# Nanobody substitutions against a Burkholderiales immunity protein 52 domain

The target was an immunity protein 52 domain-containing protein from Burkholderiales.

Target sequence: MVAAFHPAVIEASPDGYFEKQVFDDKPGVGWMLYLPKIITQQQVPEAHALIPVPEAGKRQTGTIIVSVTDAPFSVDNPEHVAIANRIEIRLVDQDLLPAYVDI

Starting nanobody, numbered sequentially along the chain: QVQLVESGGGLVQPRGSLRLSCAASGFTGHIYLMSWYRQAPGKEREMVSTILKYRGRTNYSDSVKGRFTISRDNAKNTVYLHMNSLKPEDTAVYYCNAFTLYSEPWGQGTQVTVSS

Folding the sequences together gives this model.
């Protein structure tokens, strides 16, 4: 049954980011997005950090994508929003971002 | 392989208006968003406004909200920055930028000077 269901996709973003994300039908990155996939920096060079899940030498099953690390993410900062938007575009181009209906 | 050319800069009086243009050529179908930045002498380059290709969604820095409007003409592959209520602190070189999957080209810049 595990192969019939995706593990949860988890968004962690301030209120208001939904109205600024690139794709209406897919999760946004915003500040952070968990995907149950192995994501590399080469795939999303704009991300400030990628955190493997689980951490610390266990077999990776997911990735937390972090858009910015030098300040709290702000929807009122157009540079933060642009970083998150670029990551979303990269993910969709590589077929790594599922639509909400497929989660 | 995307080239950007800005135009429309010049000298303008306070409270005046200007329209900047950024014409894109080359493989423009791969452009996902376009942005205006500016850089005043002795200051860091700052993002002014963005527009997404996908839904035409726009974003503005706090310093220009309510005064500047970004827009796009898809048939001409051109993005505009309509600048109203100009102030001396808007004096800067304005740069156009595009995001593609393969590059992030910049234009050469166009000078805007708001004289007191």
């Amino acid at each position: 049954m595990v192969a019939a269901f995706h593990p949860a996709v988890i968004e962690a973003s301030p209120d208001g980011y939904f109205e600024k994300q690139v794709f209406d039908d897919k999760p946004g990155v915003g500040w952070m997005l968990y995907l149950p996939k192995i994501i590399t920096q080469q795939q999303v060079p704009e991300a400030h950090a990628l955190i493997p899940v689980p951490e610390a030498g266990k077999r990776q099953t997911g990735t937390i994508i972090v858009s910015v690390t030098d300040a709290p993410f702000s929807v009122d900062n157009p540079e933060h929003v642009a970083i998150a938007n670029r990551i979303e575009i990269r993910l969709v181009d590589q077929d790594l971002l599922p639509a909400y209906v497929d989660i | 392989q995307v080239q950007l050319v800005e135009s429309g800069g010049g000298l303008v009086q306070p409270r005046g208006s200007l329209r900047l243009s950024c014409a894109a050529s080359g493989f423009t179908g791969h452009i996902y968003l376009m942005s205006w930045y500016r850089q005043a002498p002795g200051k860091e380059r700052e993002m002014v406004s963005t527009i997404l290709k996908y839904r035409g969604r726009t974003n503005y820095s706090d310093s220009v909200k309510g005064r500047f409007t970004i827009s796009r003409d898809n048939a001409k592959n051109t993005v505009y920055l309509h600048m109203n209520s100009l102030k001396p602190e808007d004096t800067a070189v304005y740069y156009c930028n595009a995001f593609t999957l393969y590059s992030e080209p910049w234009g050469q810049g166009t000078q805007v000077t708001v004289s007191s």

All structures and outcomes here are computed predictions, and none was measured in a laboratory.

## Design 1: N59L

N59L, in CDR2, ranked worse than the starting design. Asn59 had hydrogen-bonded to the target's Lys20 and rested against Pro78. Leucine touched Lys20 and Val81 but could not form that bond, which may explain the decline.

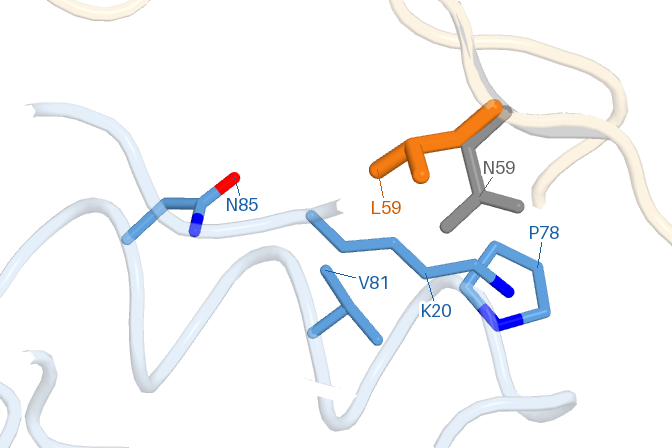
N59L near target Lys20, Pro78 and Val81, with the old side chain in gray, the new one in orange and target residues in blue. Each close-up shows one of several predicted models, with close polar atoms joined by dashes; the text follows the consensus of the predictions, so the two can differ.

## Design 2: L101F

The CDR3 substitution L101F also ranked worse. Leu101 had lain against Arg90 and Asp93 on a target helix, with its backbone hydrogen-bonded to Arg90. Phenylalanine contacted Ile89 and Asp93 but lost Arg90, suggesting that the ring displaced a useful backbone bond.

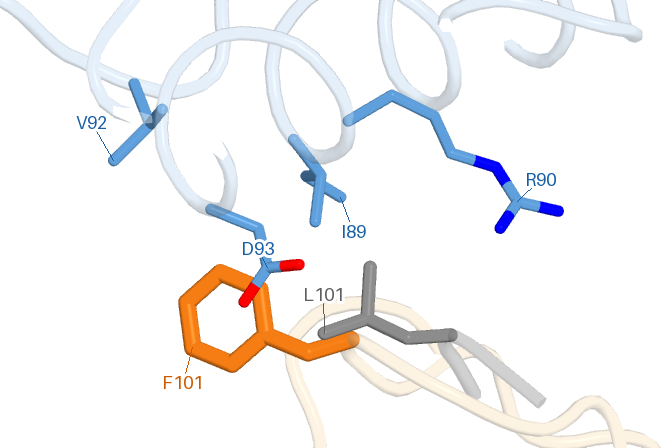
L101F beside target Ile89, Arg90 and Asp93.

## Design 3: L101E

With L101E, the design ranked worse. Glutamate made no consistent target contact, losing leucine's backbone bond and packing. Although it might have paired with the target's Arg90, the nearby Asp93 may have repelled it.

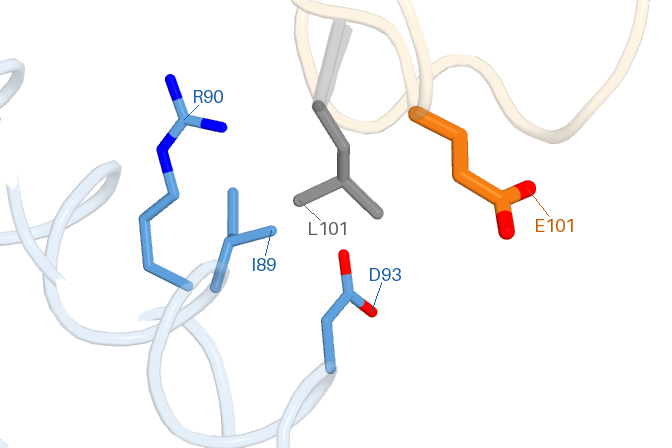
L101E with target Ile89, Arg90 and Asp93.

## Design 4: Y32V, L33E and F99V

Combining Y32V and L33E in CDR1 with F99V in CDR3 ranked far worse, and the nanobody could not be placed reliably. Previously, Tyr32 had contacted the target's Ile89, Leu33 had grazed Arg86 and Ile89, and Phe99 had covered Glu46, Arg86, Ile89 and Arg90. Removing both rings plausibly cost much of the packing, but the individual effects were not separable.

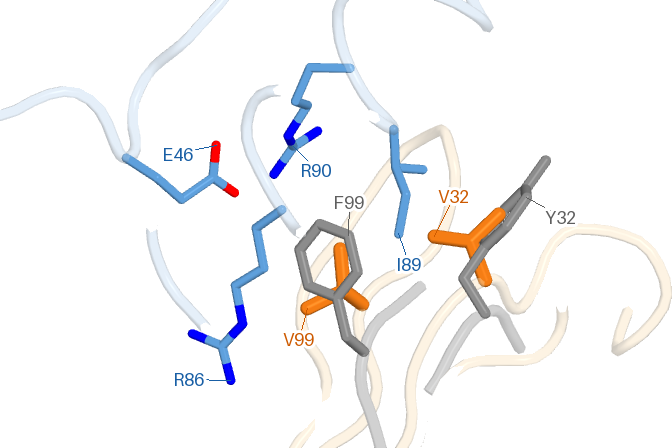
F99V and Y32V with target Glu46, Arg86, Ile89 and Arg90.

## Design 5: L101T

L101T ranked worse than the start. Threonine only brushed the target's Asp93, and the backbone bond to Arg90 disappeared, as it had with phenylalanine and glutamate. A new hydrogen bond from binder Tyr32 to Asp93 apparently did not compensate.

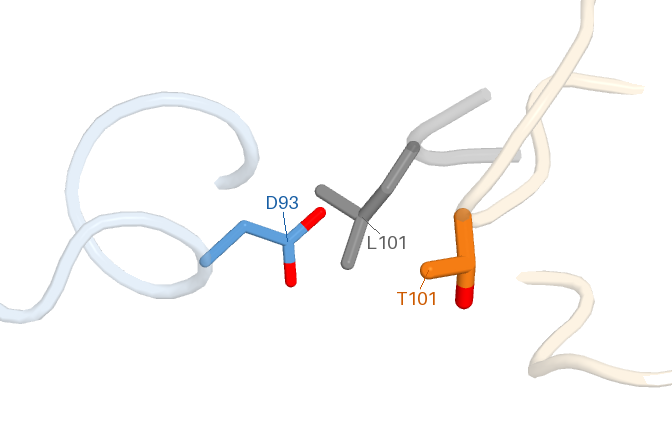
L101T near target Asp93, with the old binder superimposed on the new pose.

## Design 6: F99N

F99N alone ranked far worse and left the complex without a dependable predicted arrangement. Phenylalanine had spanned the target's Glu46, Arg86, Ile89 and Arg90. A small polar amide probably could not replace a ring lying against isoleucine and the hydrocarbon portions of the arginines.

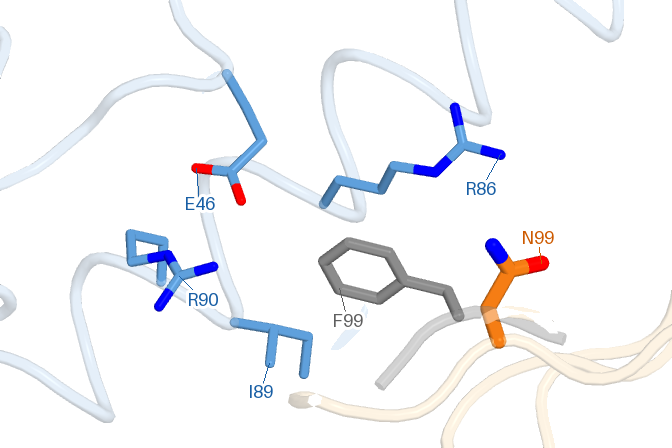
F99N with target Glu46, Arg86, Ile89 and Arg90.

## Design 7: R55K

R55K, in CDR2, ranked better and became the best design so far. Lysine kept arginine's salt bridge to Asp24 in a target loop, without the accompanying packing. Binder Thr58 gained a backbone hydrogen bond to target Lys20, while binder Tyr54 lost contact with Phe23. The slimmer cation may have let CDR2 settle more favorably.

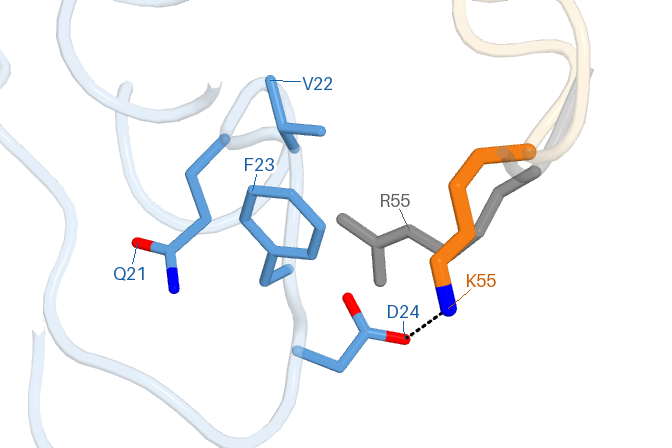
R55K beside target Val22, Phe23 and Asp24.

## Design 8: R57Y

Adding R57Y in CDR2 ranked far worse than the R55K design. Arg57 had formed a salt bridge with the target's Asp24, hydrogen-bonded to the backbone of Glu19 and Gln21, and lain against Glu19 and Lys20. Tyrosine retained only packing with Glu19. This site, rich in oxygen atoms, appeared to need a positively charged hydrogen-bond donor.

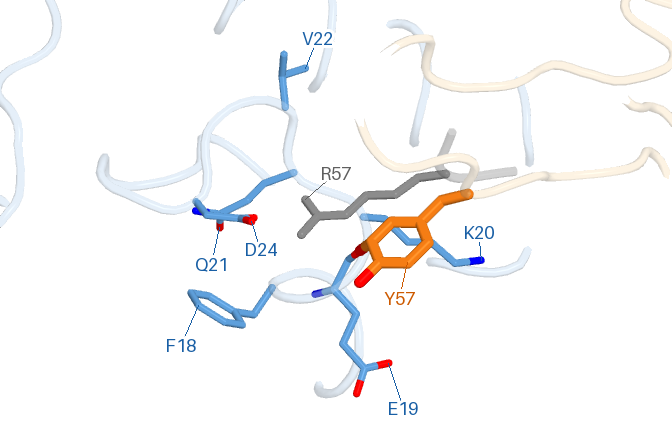
R57Y among target Glu19, Lys20, Gln21 and Asp24.

## Design 9: L101G

L101G ranked better and was carried forward with R55K. Glycine gave up leucine's contact with the target's Asp93 but preserved the backbone bond to Arg90, which every earlier replacement had lost. Binder Tyr32 also gained contacts with target Val22 and Phe23, although the Thr58 bond and a salt bridge from framework Lys65 to target Asp76 disappeared. Backbone placement thus seemed more important than side-chain bulk at position 101.

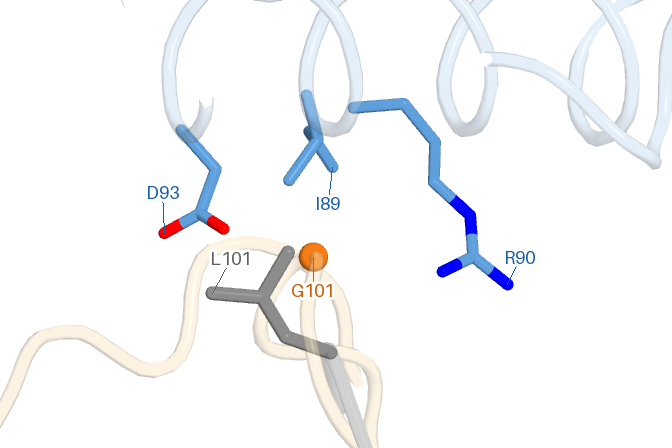
L101G next to target Ile89, Arg90 and Asp93.

## Design 10: L33Y

L33Y ranked far worse than the best design so far. Leucine had only skimmed the target's Asn85, Arg86 and Ile89, whereas tyrosine pressed against Arg86 and Ile89 and hydrogen-bonded to Arg86. However, binder Asn97 lost its own bond to Arg86, and binder Tyr32 left Val22. Crowding was a possible cause, but the contacts did not explain so large a decline.

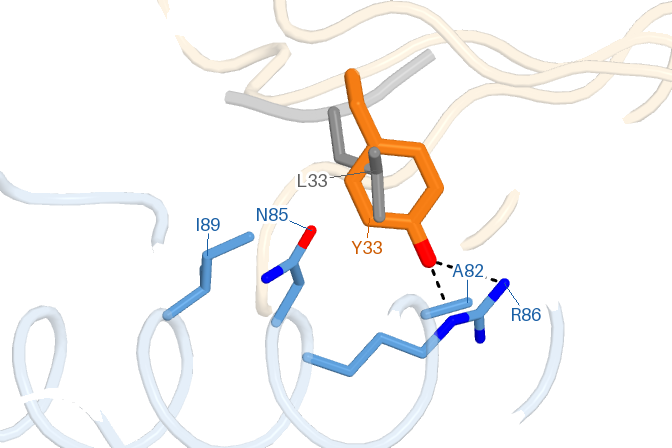
L33Y facing target Asn85, Arg86 and Ile89.

## Design 11: Y32F, F99Y and G101R

Together, Y32F, F99Y and G101R ranked far worse. Phe32 kept the target's Ile89 but lost Val22 and Phe23. Tyr99 hydrogen-bonded to Glu46 and Arg90 while remaining against Arg86 and Ile89, and Arg101 exchanged the backbone bond to Arg90 for a salt bridge with Asp93. The new polar contacts seemingly did not offset the losses, though no single substitution could be blamed.

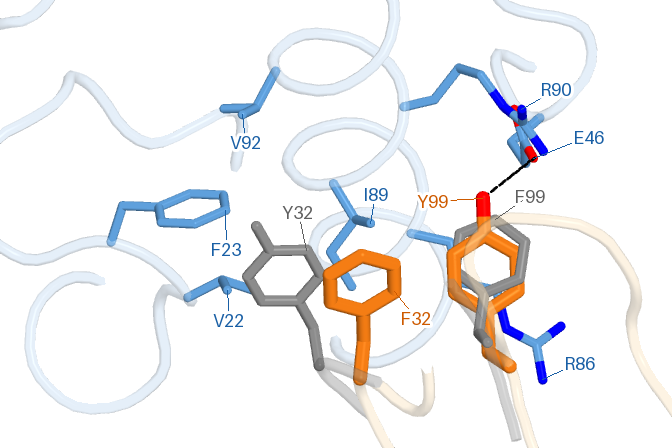
F99Y and Y32F with target Val22, Phe23, Glu46, Arg86, Ile89 and Arg90.

## Design 12: L33E, R57K and G101L

The combination of L33E, R57K and G101L ranked better and became the best design so far, with R55K retained. Glu33 replaced leucine's marginal contacts with a salt bridge to the target's Arg86. Lys57 kept the Asp24 salt bridge and the bond to the Gln21 backbone, but gave up Glu19 and Lys20. The restored Leu101 kept the backbone bond to Arg90 and again touched Asp93.

Binder Tyr54 also took over from Tyr32 against target Val22 and Phe23. Better charge pairing was a plausible source of the gain, but no substitution was isolated. The result did show that Glu33, also present in design 4, could be accommodated in a design retaining Tyr32 and Phe99.

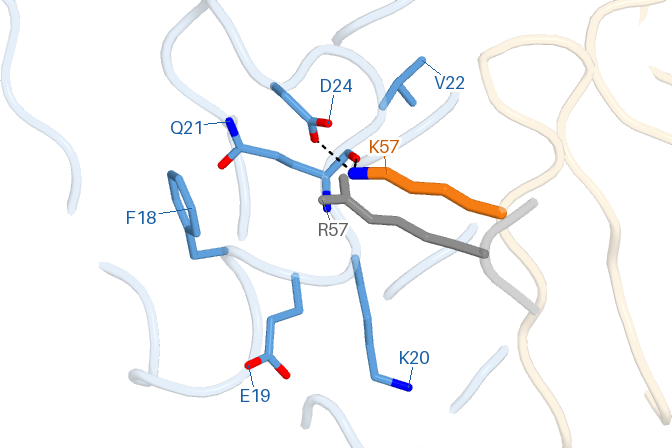
R57K near target Glu19, Lys20, Gln21 and Asp24.

## Design 13: K55T

K55T ranked worse than design 12. The short, neutral threonine lost the salt bridge to the target's Asp24 and made only slight contact with Val22. Neighboring binder Tyr54 also lost Val22 and Phe23, suggesting that the charge pair helped hold CDR2 against this loop.

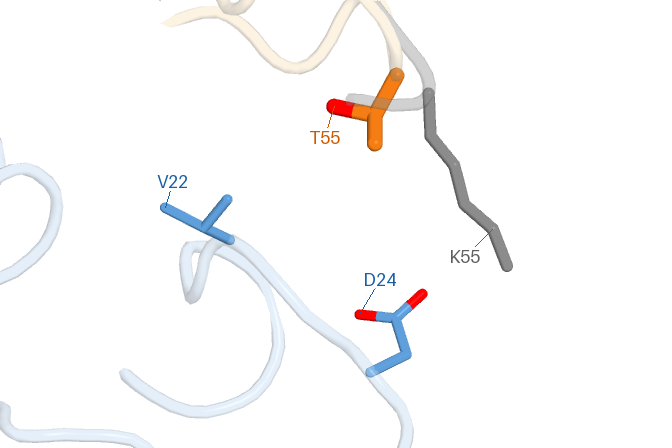
K55T with target Val22 and Asp24.

## Design 14: Y32G, Y54D and F99P

A design carrying Y32G, Y54D and F99P ranked far worse, with no reliable placement on the target. It removed the rings that had contacted target Ile89 (from Tyr32), Val22 and Phe23 (from Tyr54), and the patch around Arg86 and Ile89 (from Phe99). Lost hydrophobic packing was a likely cause, and glycine and proline may also have altered the loop shapes.

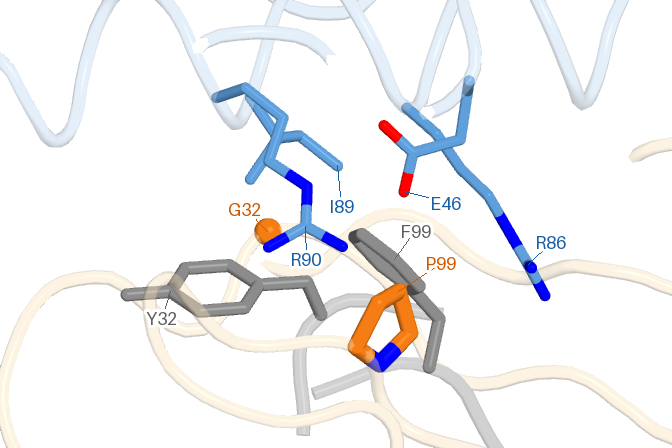
F99P and Y32G with target Glu46, Arg86, Ile89 and Arg90.

## Design 15: F99W

F99W left the ranking essentially unchanged and was not carried forward. Tryptophan preserved packing with the target's Arg86, Ile89 and Arg90 but not Glu46. Binder Leu101 gained contact with Arg90, while binder Asn97 lost its bond to Arg86. The site appeared to tolerate a larger aromatic ring without benefiting from it.

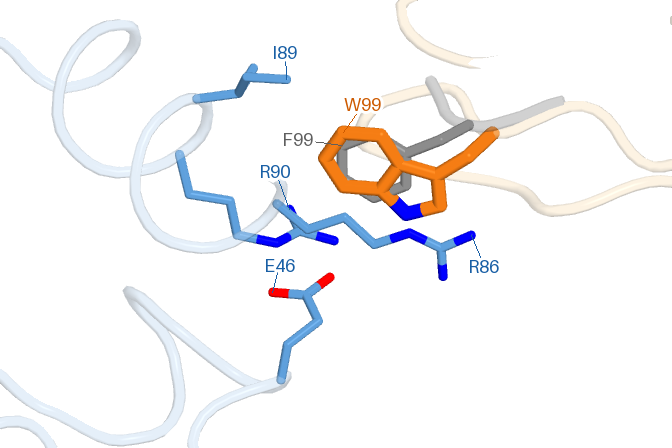
F99W against target Arg86, Ile89 and Arg90, with Glu46 nearby.

## Design 16: K57I

With K57I, the design ranked far worse. Isoleucine touched the target's Lys20 but lost both the Asp24 salt bridge and the bond to the Gln21 backbone. Binder Lys55 picked up the Gln21 bond, as it had with R57Y, yet in neither case did it appear to replace a cation at position 57.

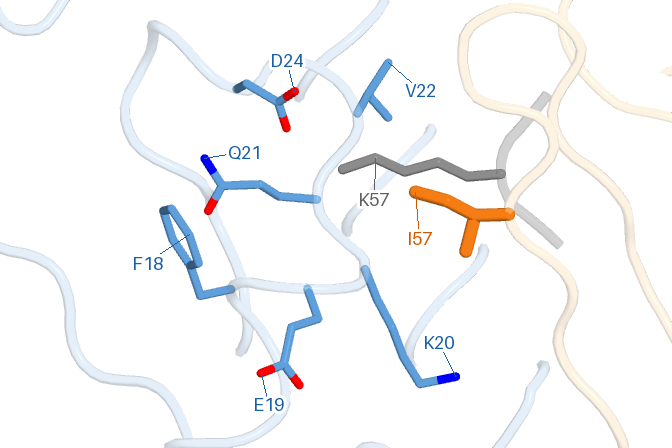
K57I among target Lys20, Gln21 and Asp24.

## Design 17: N59W

N59W ranked worse than the best design so far. Tryptophan reached the target's Val81 and Asn85 but lost asparagine's hydrogen bond to Lys20 and its contact with Pro78. Framework Met47 of the binder also lost target Glu79 and Ala82. As with leucine, a larger hydrophobic residue seemed to sacrifice a useful bond and disturb the adjacent framework contact.

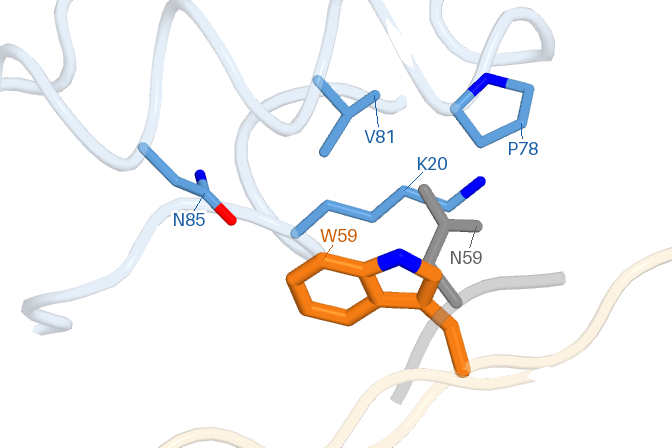
N59W near target Lys20, Pro78, Val81 and Asn85.

## Design 18: K57R, N97Y and F99P

K57R, N97Y and F99P together ranked far worse, and the predicted orientation became uncertain. Lys57 had engaged the target's Gln21 and Asp24, Asn97 in CDR3 had bonded to Arg86, and Phe99 had covered the helix around Ile89. Because Arg57 had been accommodated in earlier designs, the CDR3 changes were the likelier cause, although neither was tested alone.

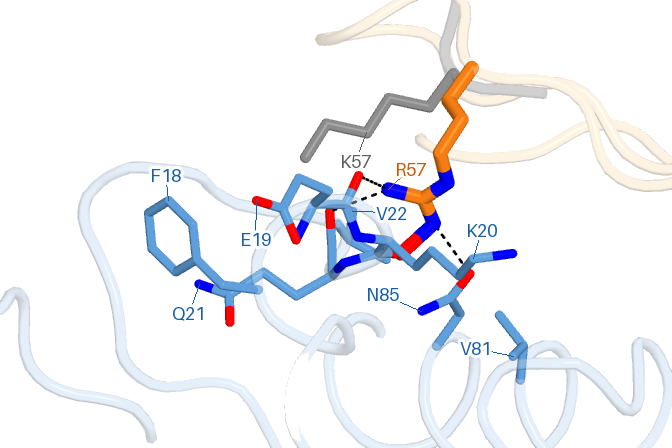
K57R with target Glu19, Lys20, Gln21 and Val22.

## Design 19: E33I, Y54L and F99Q

The set E33I, Y54L and F99Q ranked far worse, and the nanobody shifted on the target. Ile33 exchanged the Arg86 salt bridge for contacts with target Asn85 and Ile89. Leu54 only grazed Val22 and lost Phe23, while Gln99 retained just Ile89 from phenylalanine's broad patch. Binder Lys57 also lost its bond to Gln21. Both charge pairing and aromatic packing were reduced, so their contributions could not be distinguished.

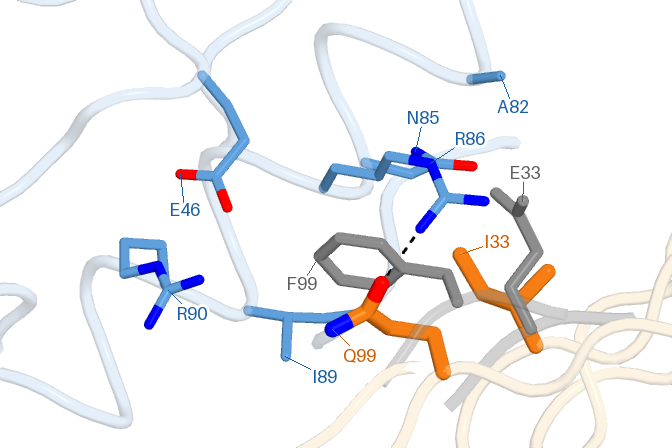
F99Q and E33I with target Glu46, Asn85, Arg86, Ile89 and Arg90.

## Final design

Design 12 was the best overall. It ranked far better than the start, and its interface was predicted with confidence. Because position 101 had returned to leucine, its net substitutions were L33E, R55K and R57K.

Final sequence: QVQLVESGGGLVQPRGSLRLSCAASGFTGHIYEMSWYRQAPGKEREMVSTILKYKGKTNYSDSVKGRFTISRDNAKNTVYLHMNSLKPEDTAVYYCNAFTLYSEPWGQGTQVTVSS

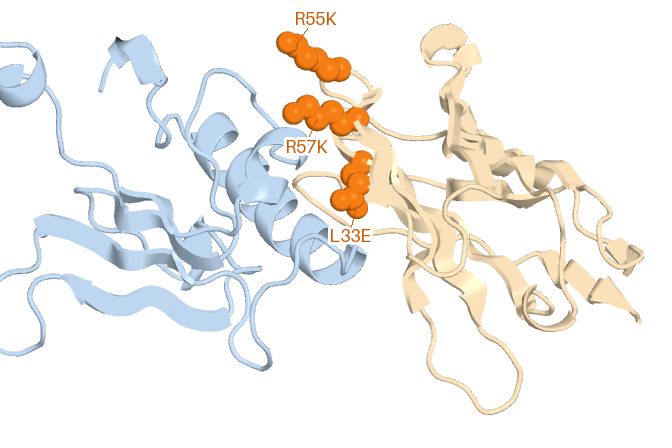
The final complex, with the target in pale blue, the binder in pale orange and the side chains changed by L33E, R55K and R57K as orange spheres.

## What the predictions favored

On the target helix bearing Arg86, Ile89 and Arg90, the predictions favored a large aromatic residue at binder position 99. Phenylalanine and tryptophan ranked alike, whereas every design with a nonaromatic residue there ranked far worse. Target Arg86 was also met by the binder's Glu33, Asn97 and Glu104, although the benefit of Glu33 was not isolated. At position 101, leucine and glycine both allowed the backbone bond to Arg90, and every replacement that lost it belonged to a design that ranked worse.

At the target loop from Gln21 to Asp24, the predictions favored positive charges at binder positions 55 and 57. Lysine outranked arginine at 55, and either was accommodated at 57. Binder Tyr54 covered target Val22 and Phe23, and Tyr32 covered Ile89, but these tyrosines were replaced only alongside other residues. The small polar Asn59 suited target Lys20, next to the contact between framework Met47 and target Pro78, Glu79 and Ala82.

The changes to avoid, according to these predictions, were removing the ring at 99, neutralizing 55 or 57, placing tyrosine at 33 and putting bulky hydrophobic residues at 59. New contacts generally did not help when they displaced the hydrogen bonds and salt bridges already in place.